# Changes to a minibinder against uracil phosphoribosyltransferase

The starting design, a 68-residue minibinder with three helices and a short strand near its N-terminus, had no dependable modelled position on its target, uracil phosphoribosyltransferase. All structures and binding outcomes here were computed, not measured.

Target sequence: MELHVLNHPLVEHKLTVLRDKNTPSSIFRELVSELVMLEAYEATRNLSVVAAPIETPVAPMTGKKLAEPRPIIVPVLRAGLGMLDGMTRLMPTAEVGFLGMKRDEEHPTQQVTYANRLPEDLSGRQCFLIDPMLATGGTLVAATHYLAERGAKDVTAINIIAAPEGIKYVEEHIDPSIEFKVVVCAVDEKLNDKCYIVPGLGDAGDRLYGVID

Starting design: QSRLKVYLTGPPDAADPKVMSVAEQAERIRKILAELDDPDSPAAKQIRSAWAKTQLKNLLKLLEMMAQ

Predicted complex (target, then binder):
Amino acid sequence: MELHVLNHPLVEHKLTVLRDKNTPSSIFRELVSELVMLEAYEATRNLSVVAAPIETPVAPMTGKKLAEPRPIIVPVLRAGLGMLDGMTRLMPTAEVGFLGMKRDEEHPTQQVTYANRLPEDLSGRQCFLIDPMLATGGTLVAATHYLAERGAKDVTAINIIAAPEGIKYVEEHIDPSIEFKVVVCAVDEKLNDKCYIVPGLGDAGDRLYGVID
Amino acid sequence: QSRLKVYLTGPPDAADPKVMSVAEQAERIRKILAELDDPDSPAAKQIRSAWAKTQLKNLLKLLEMMAQ
Repeated sequence: MELHVLNHPLVEHKLTVLRDKNTPSSIFRELVSELVMLEAYEATRNLSVVAAPIETPVAPMTGKKLAEPRPIIVPVLRAGLGMLDGMTRLMPTAEVGFLGMKRDEEHPTQQVTYANRLPEDLSGRQCFLIDPMLATGGTLVAATHYLAERGAKDVTAINIIAAPEGIKYVEEHIDPSIEFKVVVCAVDEKLNDKCYIVPGLGDAGDRLYGVID
Repeated sequence: QSRLKVYLTGPPDAADPKVMSVAEQAERIRKILAELDDPDSPAAKQIRSAWAKTQLKNLLKLLEMMAQ
């Protein structure tokens, strides 16, 4: 498993403003999109390309375009929706599928309950799971294995911040046959007793969309 | 044993995590942190502009957790 951590003064600056409790939700949403674009740039260095003949206003040339099959972006609902704009700005031709989560009372880890517009066959696809927080890692393991059941072999998770406990859990529980990567802006100190990332940024869903207590 | 590979971007560094154990990656971060404590080092100036010291400490903690 690979963990890629963005190291850039602009990422640090934007993340500092994002973490600030006084940052309003409109600014929070914009910063999420900006940080996700920077993460996606790092996460997509190995995308497949093909030759594409074009004409500039001056001359013909052979450029490159993304190869088929298209990459697929998979937001984990609900908070992952806040990351979708940044991903689609960078990869406007990418396919998008959605995962919803429900907890099993007999298994207190999160479970995938439904998929919307997710292809039945993901073999040969580059899959990008997007969720703002890698806290306990249970959501990410469940979502990754759900994609693998549909044939996915290449999965990259994009999170804004992660806890060490969640990274350890994911590394221990992701099927090693999956080519799995995690891209983050920061690894924080720990989880607290409520499983919040510390120092974190609070509840990403609430910061994106407003509080629903 | 953990097979975690932590990729960092920043100052010129020939280290490649693909060929490093978790223990070697941790030692790399310990050396970077020690360099940051030298106010006269030219390398420390570049590291301070590119790397948050708290981020390096958290990554060291992670690698130490994975080395068990």

Each variant was made from and compared with the working design, the best up to that point. Residues belong to the binder unless marked as the target's.

## 1. Positions 2, 58 and 59

Glycine in place of Ser2, glutamine in place of Asn58 and glutamate in place of Leu59 were together predicted to be unfavorable for binding. The changes loosened the N-terminal loop and added charge to helix 3, but neither design docked reliably, so contacts offered no explanation. The starting design was retained.

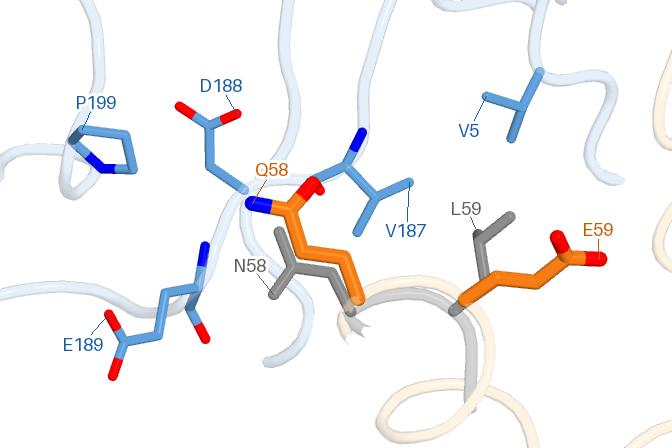
Gln58 and Glu59 with target Val5, Val187, Asp188 and Glu189; in close-ups, old side chains are gray, new ones orange and target residues blue. Dashes in these pictures mark polar contacts in a single prediction; the discussion ignores those that don't recur across predictions.

## 2. Positions 4, 5 and 7

For this binder, tryptophan in place of Leu4, aspartate in place of Lys5 and asparagine in place of Tyr7 hindered predicted binding. Aspartate and asparagine, both placed in the strand, are generally poor strand formers, although without a settled pose the cause remained open. The changes were dropped.

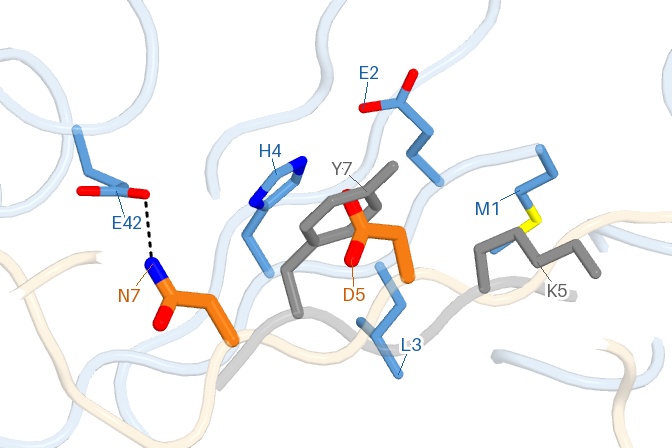
Asp5 and Asn7 with target Met1 through His4 and Glu42.

## 3. Positions 15, 31 and 66

With phenylalanine in place of Ala15, glutamine in place of Lys31 and isoleucine in place of Met66, modelled recognition of the target improved. A defined pose emerged, in which Ile66 of helix 3 lay against target Lys168, whose long aliphatic stem can accommodate a nonpolar neighbor. Phe15 in a loop and Gln31 in helix 1 made no persistent target contact. The gain could not be assigned to one change, and all three entered the working design.

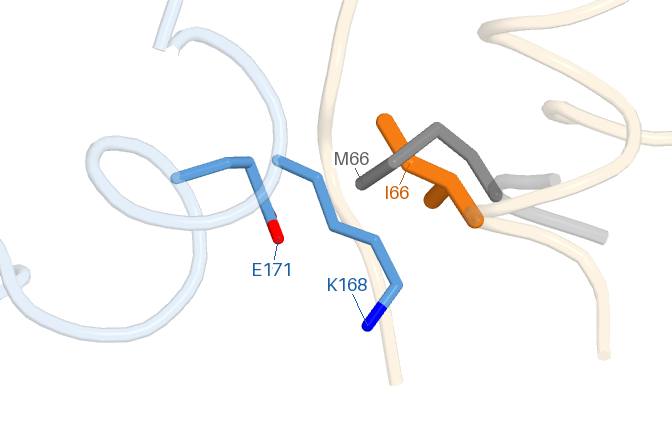
Isoleucine in place of Met66, with target Lys168 and Glu171.

## 4. Positions 5 and 7

With arginine in place of Lys5 and proline in place of Tyr7, the predicted binding outlook was strongly negative, and the variant was discarded. The strand had paired with the target through backbone hydrogen bonds, Lys5 to target Met1 and Leu3, and Tyr7 to target Leu3 and Val5. The Tyr7 ring had also rested on target Glu2 and His4. Proline lacks both that ring and an amide hydrogen, which plausibly explained why the pose was lost.

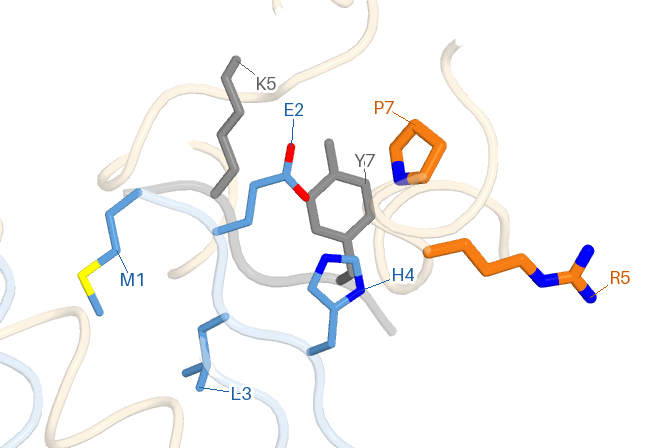
Arg5 and Pro7 laid onto the earlier pose, with target Met1 through His4.

## 5. Positions 5, 7 and 62

Glutamate in place of Lys5, glutamine in place of Tyr7 and alanine in place of Leu62 were computed to be unfavorable for binding and were not kept. The variant no longer docked convincingly. Backbone pairing remained chemically possible, but the aromatic ring was gone, and alanine was probably too short to replace the helix 3 leucine against target Pro164 and Ile167.

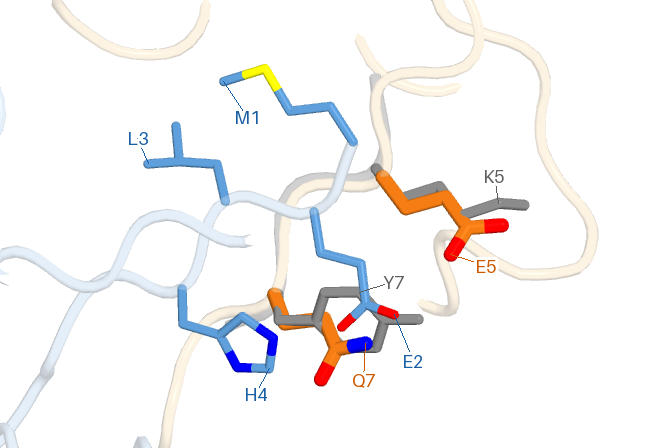
Glu5 and Gln7 with target Met1 through His4.

## 6. Positions 6, 55 and 61

Tryptophan in place of Val6, phenylalanine in place of Gln55 and alanine in place of Lys61 greatly hindered predicted binding, leaving no reliable pose, and were rejected. Val6 had packed against target Leu3, while Gln55 and Lys61 of helix 3 had hydrogen-bonded to the backbone of target Val187 and Glu189, respectively. Neither phenylalanine nor alanine has a side chain able to form such bonds, and tryptophan may have crowded the paired strands.

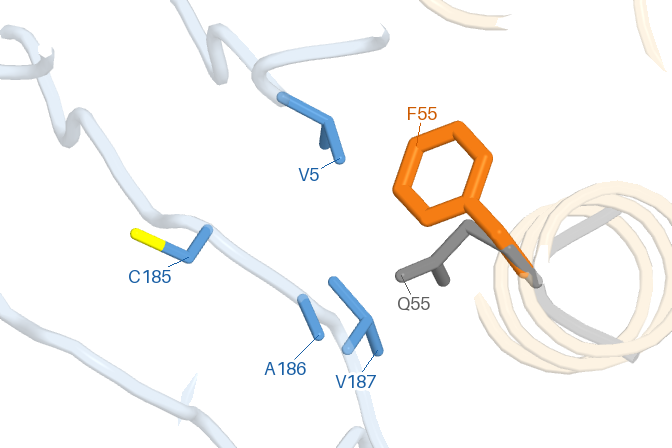
Phe55 laid onto the earlier pose, with target Val5 and Cys185 through Val187.

## 7. Position 51

With tyrosine in place of Trp51, predicted recognition of the target surpassed that of the working design, and the change was adopted. The tryptophan in helix 3 had packed against target Val5 and Asn7, whereas tyrosine only grazed Asn7. Neighboring Ala50 gained a backbone hydrogen bond to that asparagine, suggesting that the smaller ring let the helix settle more favorably.

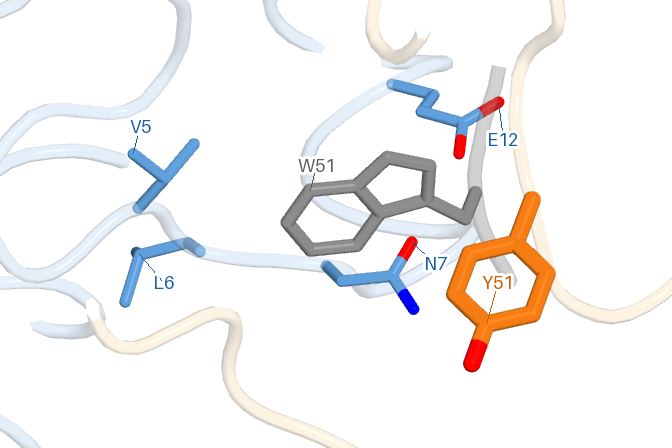
Tyrosine in place of Trp51, with target Val5, Leu6, Asn7 and Glu12.

## 8. Positions 8 and 35

For isoleucine in place of Leu8 and aspartate in place of Glu35, the computed binding outlook was negative. Strand position 8 exchanged its contact with target Val5 for one with the more polar target Asn7, and position 35 in helix 1 had no stable contact in either form. These differences did not clearly explain the decline. The working design stood.

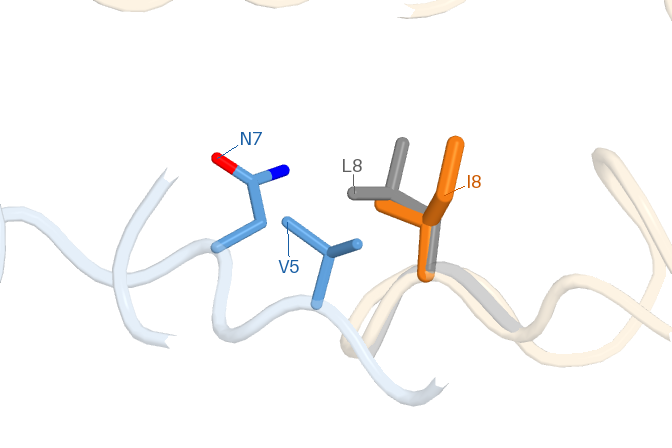
Isoleucine in place of Leu8, with target Val5 and Asn7.

## 9. Positions 50 and 52

Valine in place of Ala50 and glutamine in place of Ala52 were predicted to be unfavorable for binding and were set aside. Val50 preserved the backbone hydrogen bond to target Asn7. Gln52 packed against and hydrogen-bonded to target Glu12, which alanine had only brushed, and Arg3 gained a salt bridge to target Glu171. The added contacts thus did not account for the result; valine's low helix propensity may have contributed.

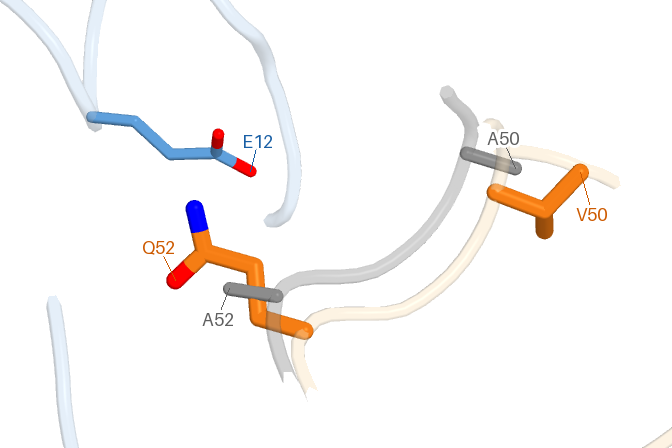
Val50 and Gln52 with target Glu12.

## 10. Positions 4 and 10

For this binder, histidine in place of Leu4 and alanine in place of Gly10 hindered modelled binding and were not retained. In the loops flanking the strand, Leu4 had packed against target Met1 and Gly10 had lightly touched target Asn7. The pose became uncertain, perhaps because histidine suited methionine less well or because alanine restricted the loop backbone.

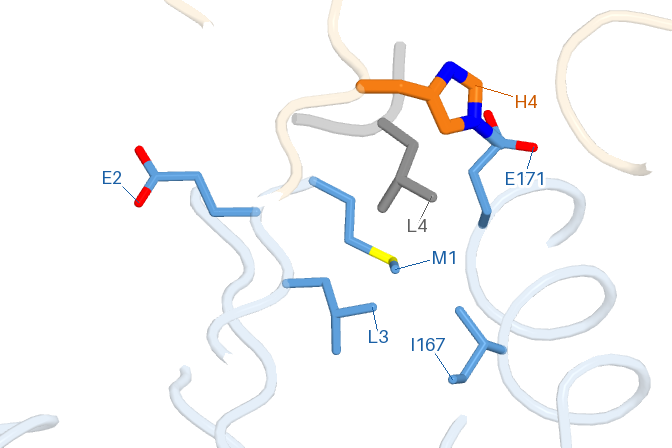
Histidine in place of Leu4, with target Met1, Glu2, Leu3, Ile167 and Glu171.

## 11. Positions 55, 59 and 62

With tryptophan in place of Gln55 and isoleucine in place of both Leu59 and Leu62, predicted recognition was far poorer, and the variant was abandoned. On helix 3, Gln55 had contacted target Val5, Ala186 and Val187, Leu59 target Val187, and Leu62 target Pro164 and Ile167. No dependable pose remained. As in variant 6, an aromatic ring had replaced the hydrogen-bonding glutamine, a plausible cause that neither variant isolated.

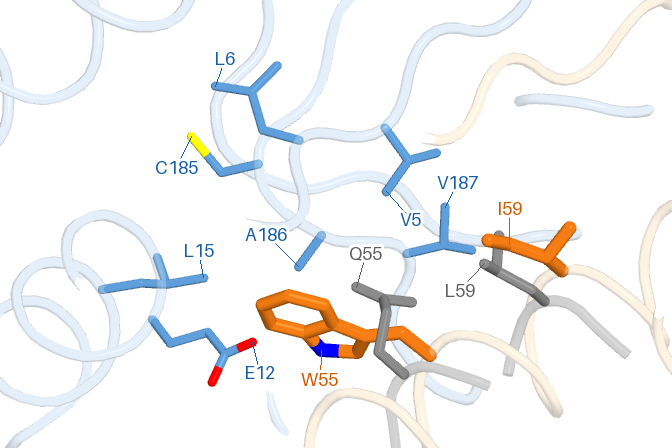
Trp55 and Ile59 with target Val5, Glu12 and Cys185 through Val187.

## 12. Positions 19, 35 and 67

Glutamate in place of Val19, aspartate in place of Glu35 and leucine in place of Ala67 gave a positive predicted binding outlook and were carried forward. These positions, in a loop, helix 1 and helix 3 respectively, made no lasting target contact before or after, so the interface did not explain the gain.

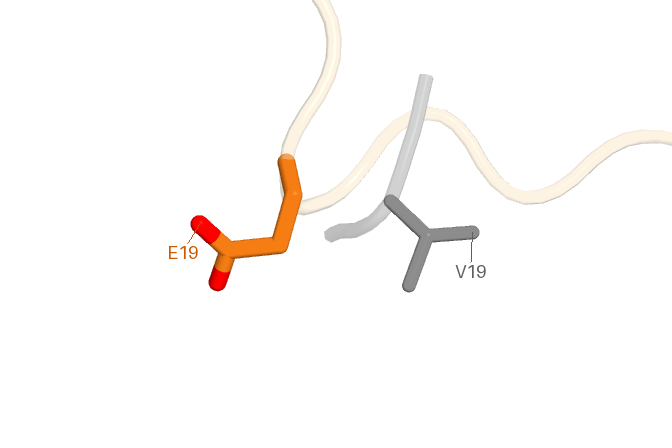
Glutamate in place of Val19, with no target residue near enough to draw.

## 13. Position 66

Lysine in place of Ile66 was computed to be unfavorable for binding, and isoleucine was kept. The lysine still lay against target Lys168 and added salt bridges to target Glu171 and Glu172, but Leu4 lost its contact with target Met1. Exposed salt bridges often contribute little, and here they apparently did not offset that loss or a positive charge beside target Lys168.

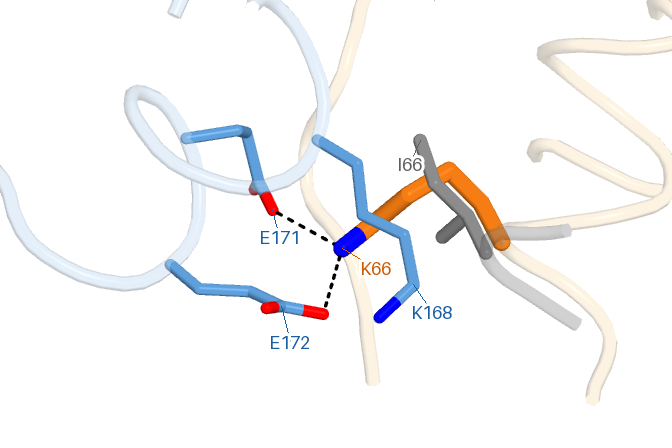
Lysine in place of Ile66, with target Lys168, Glu171 and Glu172.

## 14. Positions 8 and 13

Isoleucine in place of Leu8 and glycine in place of Asp13 helped predicted binding and joined the working design. Position 8 again shifted from target Val5 to target Asn7, while loop position 13 formed no regular contact. Because the same shift had accompanied a decline in variant 8, the benefit may have come from the glycine or from the altered background.

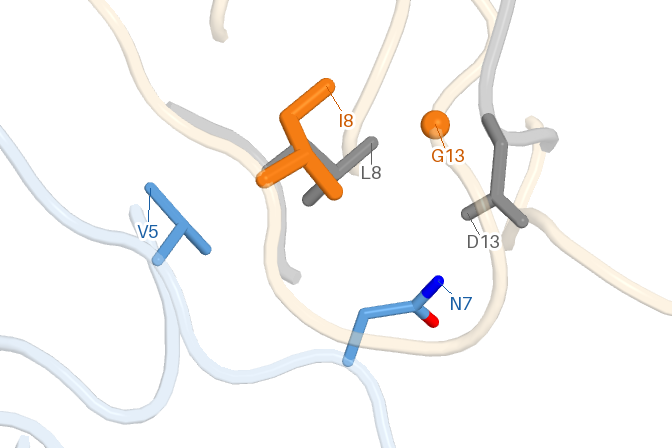
Ile8 and Gly13 with target Val5 and Asn7.

## 15. Positions 11 and 50

With leucine in place of Pro11 and proline in place of Ala50, modelled recognition improved, and both changes were kept. Leu11 brought its loop into light contact with target Asn7. Position 50 lost its backbone hydrogen bond to that residue, but Ser49 gained a hydrogen bond to target Glu12 and Tyr51 packed against the same glutamate. Proline is well tolerated at the start of a helix and may have helped reposition these neighbors.

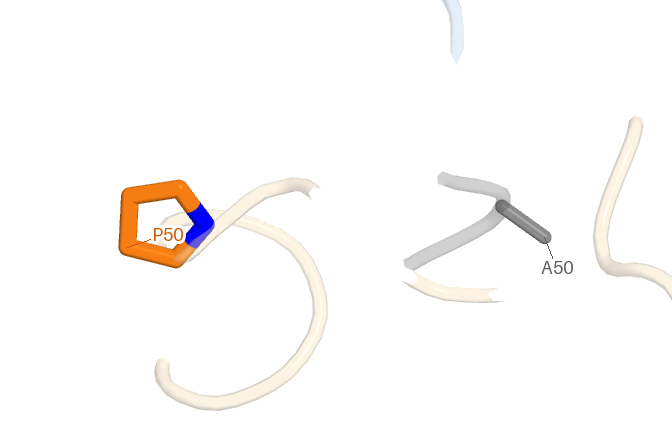
Proline in place of Ala50, with the earlier binder laid onto the new pose and no target residue near enough to draw.

## 16. Positions 14, 48 and 59

For leucine in place of Ala14, lysine in place of Arg48 and isoleucine in place of Leu59, the predicted binding outlook was positive, and all were adopted. Neither loop position, 14 or 48, engaged the target consistently. Ile59 preserved the leucine's hydrophobic packing against target Val5 and Val187, so the contacts left the gain unexplained. Its acceptance suggested that the loss in variant 11 had arisen mainly at position 55 or 62.

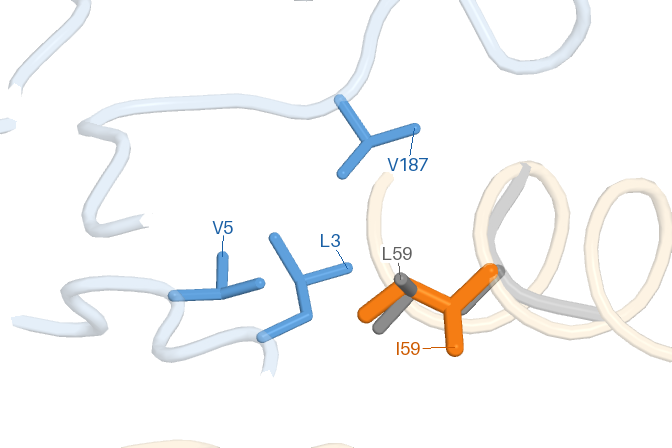
Isoleucine in place of Leu59, with target Leu3, Val5 and Val187.

## 17. Positions 4, 5 and 6

Alanine in place of Leu4, tyrosine in place of Lys5 and glycine in place of Val6 were predicted to be highly unfavorable for binding and were rejected. The binder lost its defined placement. Shortening Leu4 and Val6 removed the groups that had packed against target Met1 and Leu3, and glycine probably also destabilized the strand carrying the backbone bonds of position 5.

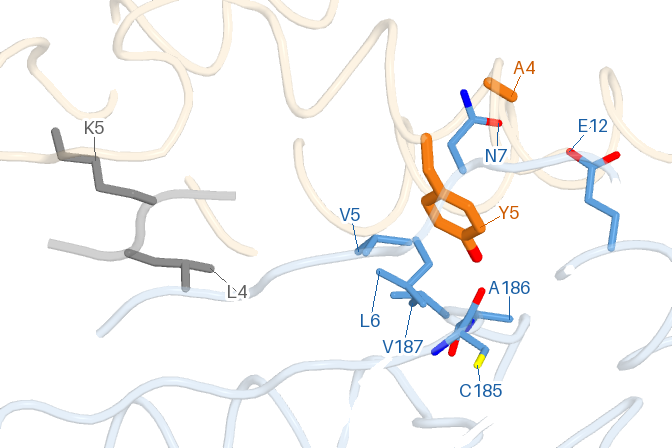
Ala4 and Tyr5 laid onto the earlier pose, with target Val5, Asn7, Glu12 and Cys185 through Val187.

## The final design and what the target favors

Variant 16 was the best overall, with a confidently modelled interface and far better predicted binding than the starting design.

Final design: QSRLKVYITGLPGLFDPKEMSVAEQAERIRQILADLDDPDSPAAKQIKSPYAKTQLKNILKLLEMILQ

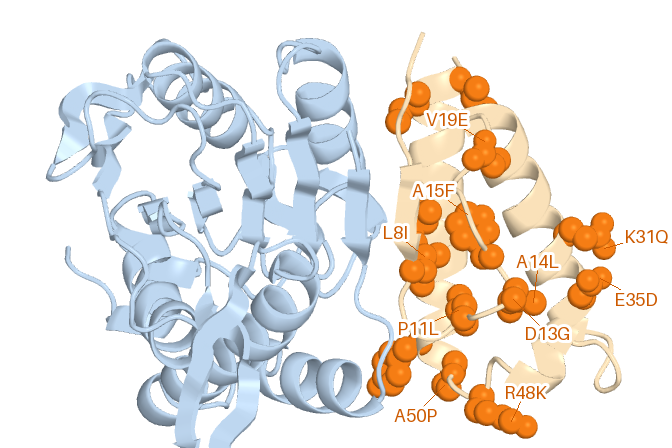
The final complex, with the target pale blue, the binder pale orange and side chains that differ from the start as orange spheres.

The predictions favored an intact strand paired with target Met1 through Val5, using the backbones of Lys5, Tyr7 and Thr9. Nonpolar Leu4 and Val6 covered target Met1 and Leu3, and aromatic Tyr7 lay over target Glu2 and His4. Nearby, Ser2 hydrogen-bonded to target Glu171.

Along helix 3, they favored the polar side chains Gln55, Asn58 and Lys61 for bonding to the backbone of target Val187 and Glu189. Nonpolar chains suited the rest of that face: Ile59 on target Val5 and Val187, and Leu62, Met65 and Ile66 on the patch around target Pro164, Ile167 and Lys168. Tyrosine was preferred to tryptophan at position 51, and with Ser49 it engaged target Glu12.

The predictions argued against lysine at position 66 and, on the evidence of combined changes, against proline or glycine in the strand, aromatic rings at position 55 and shortened side chains at positions 4 and 62. Extra salt bridges were not in themselves a sign of better predicted binding.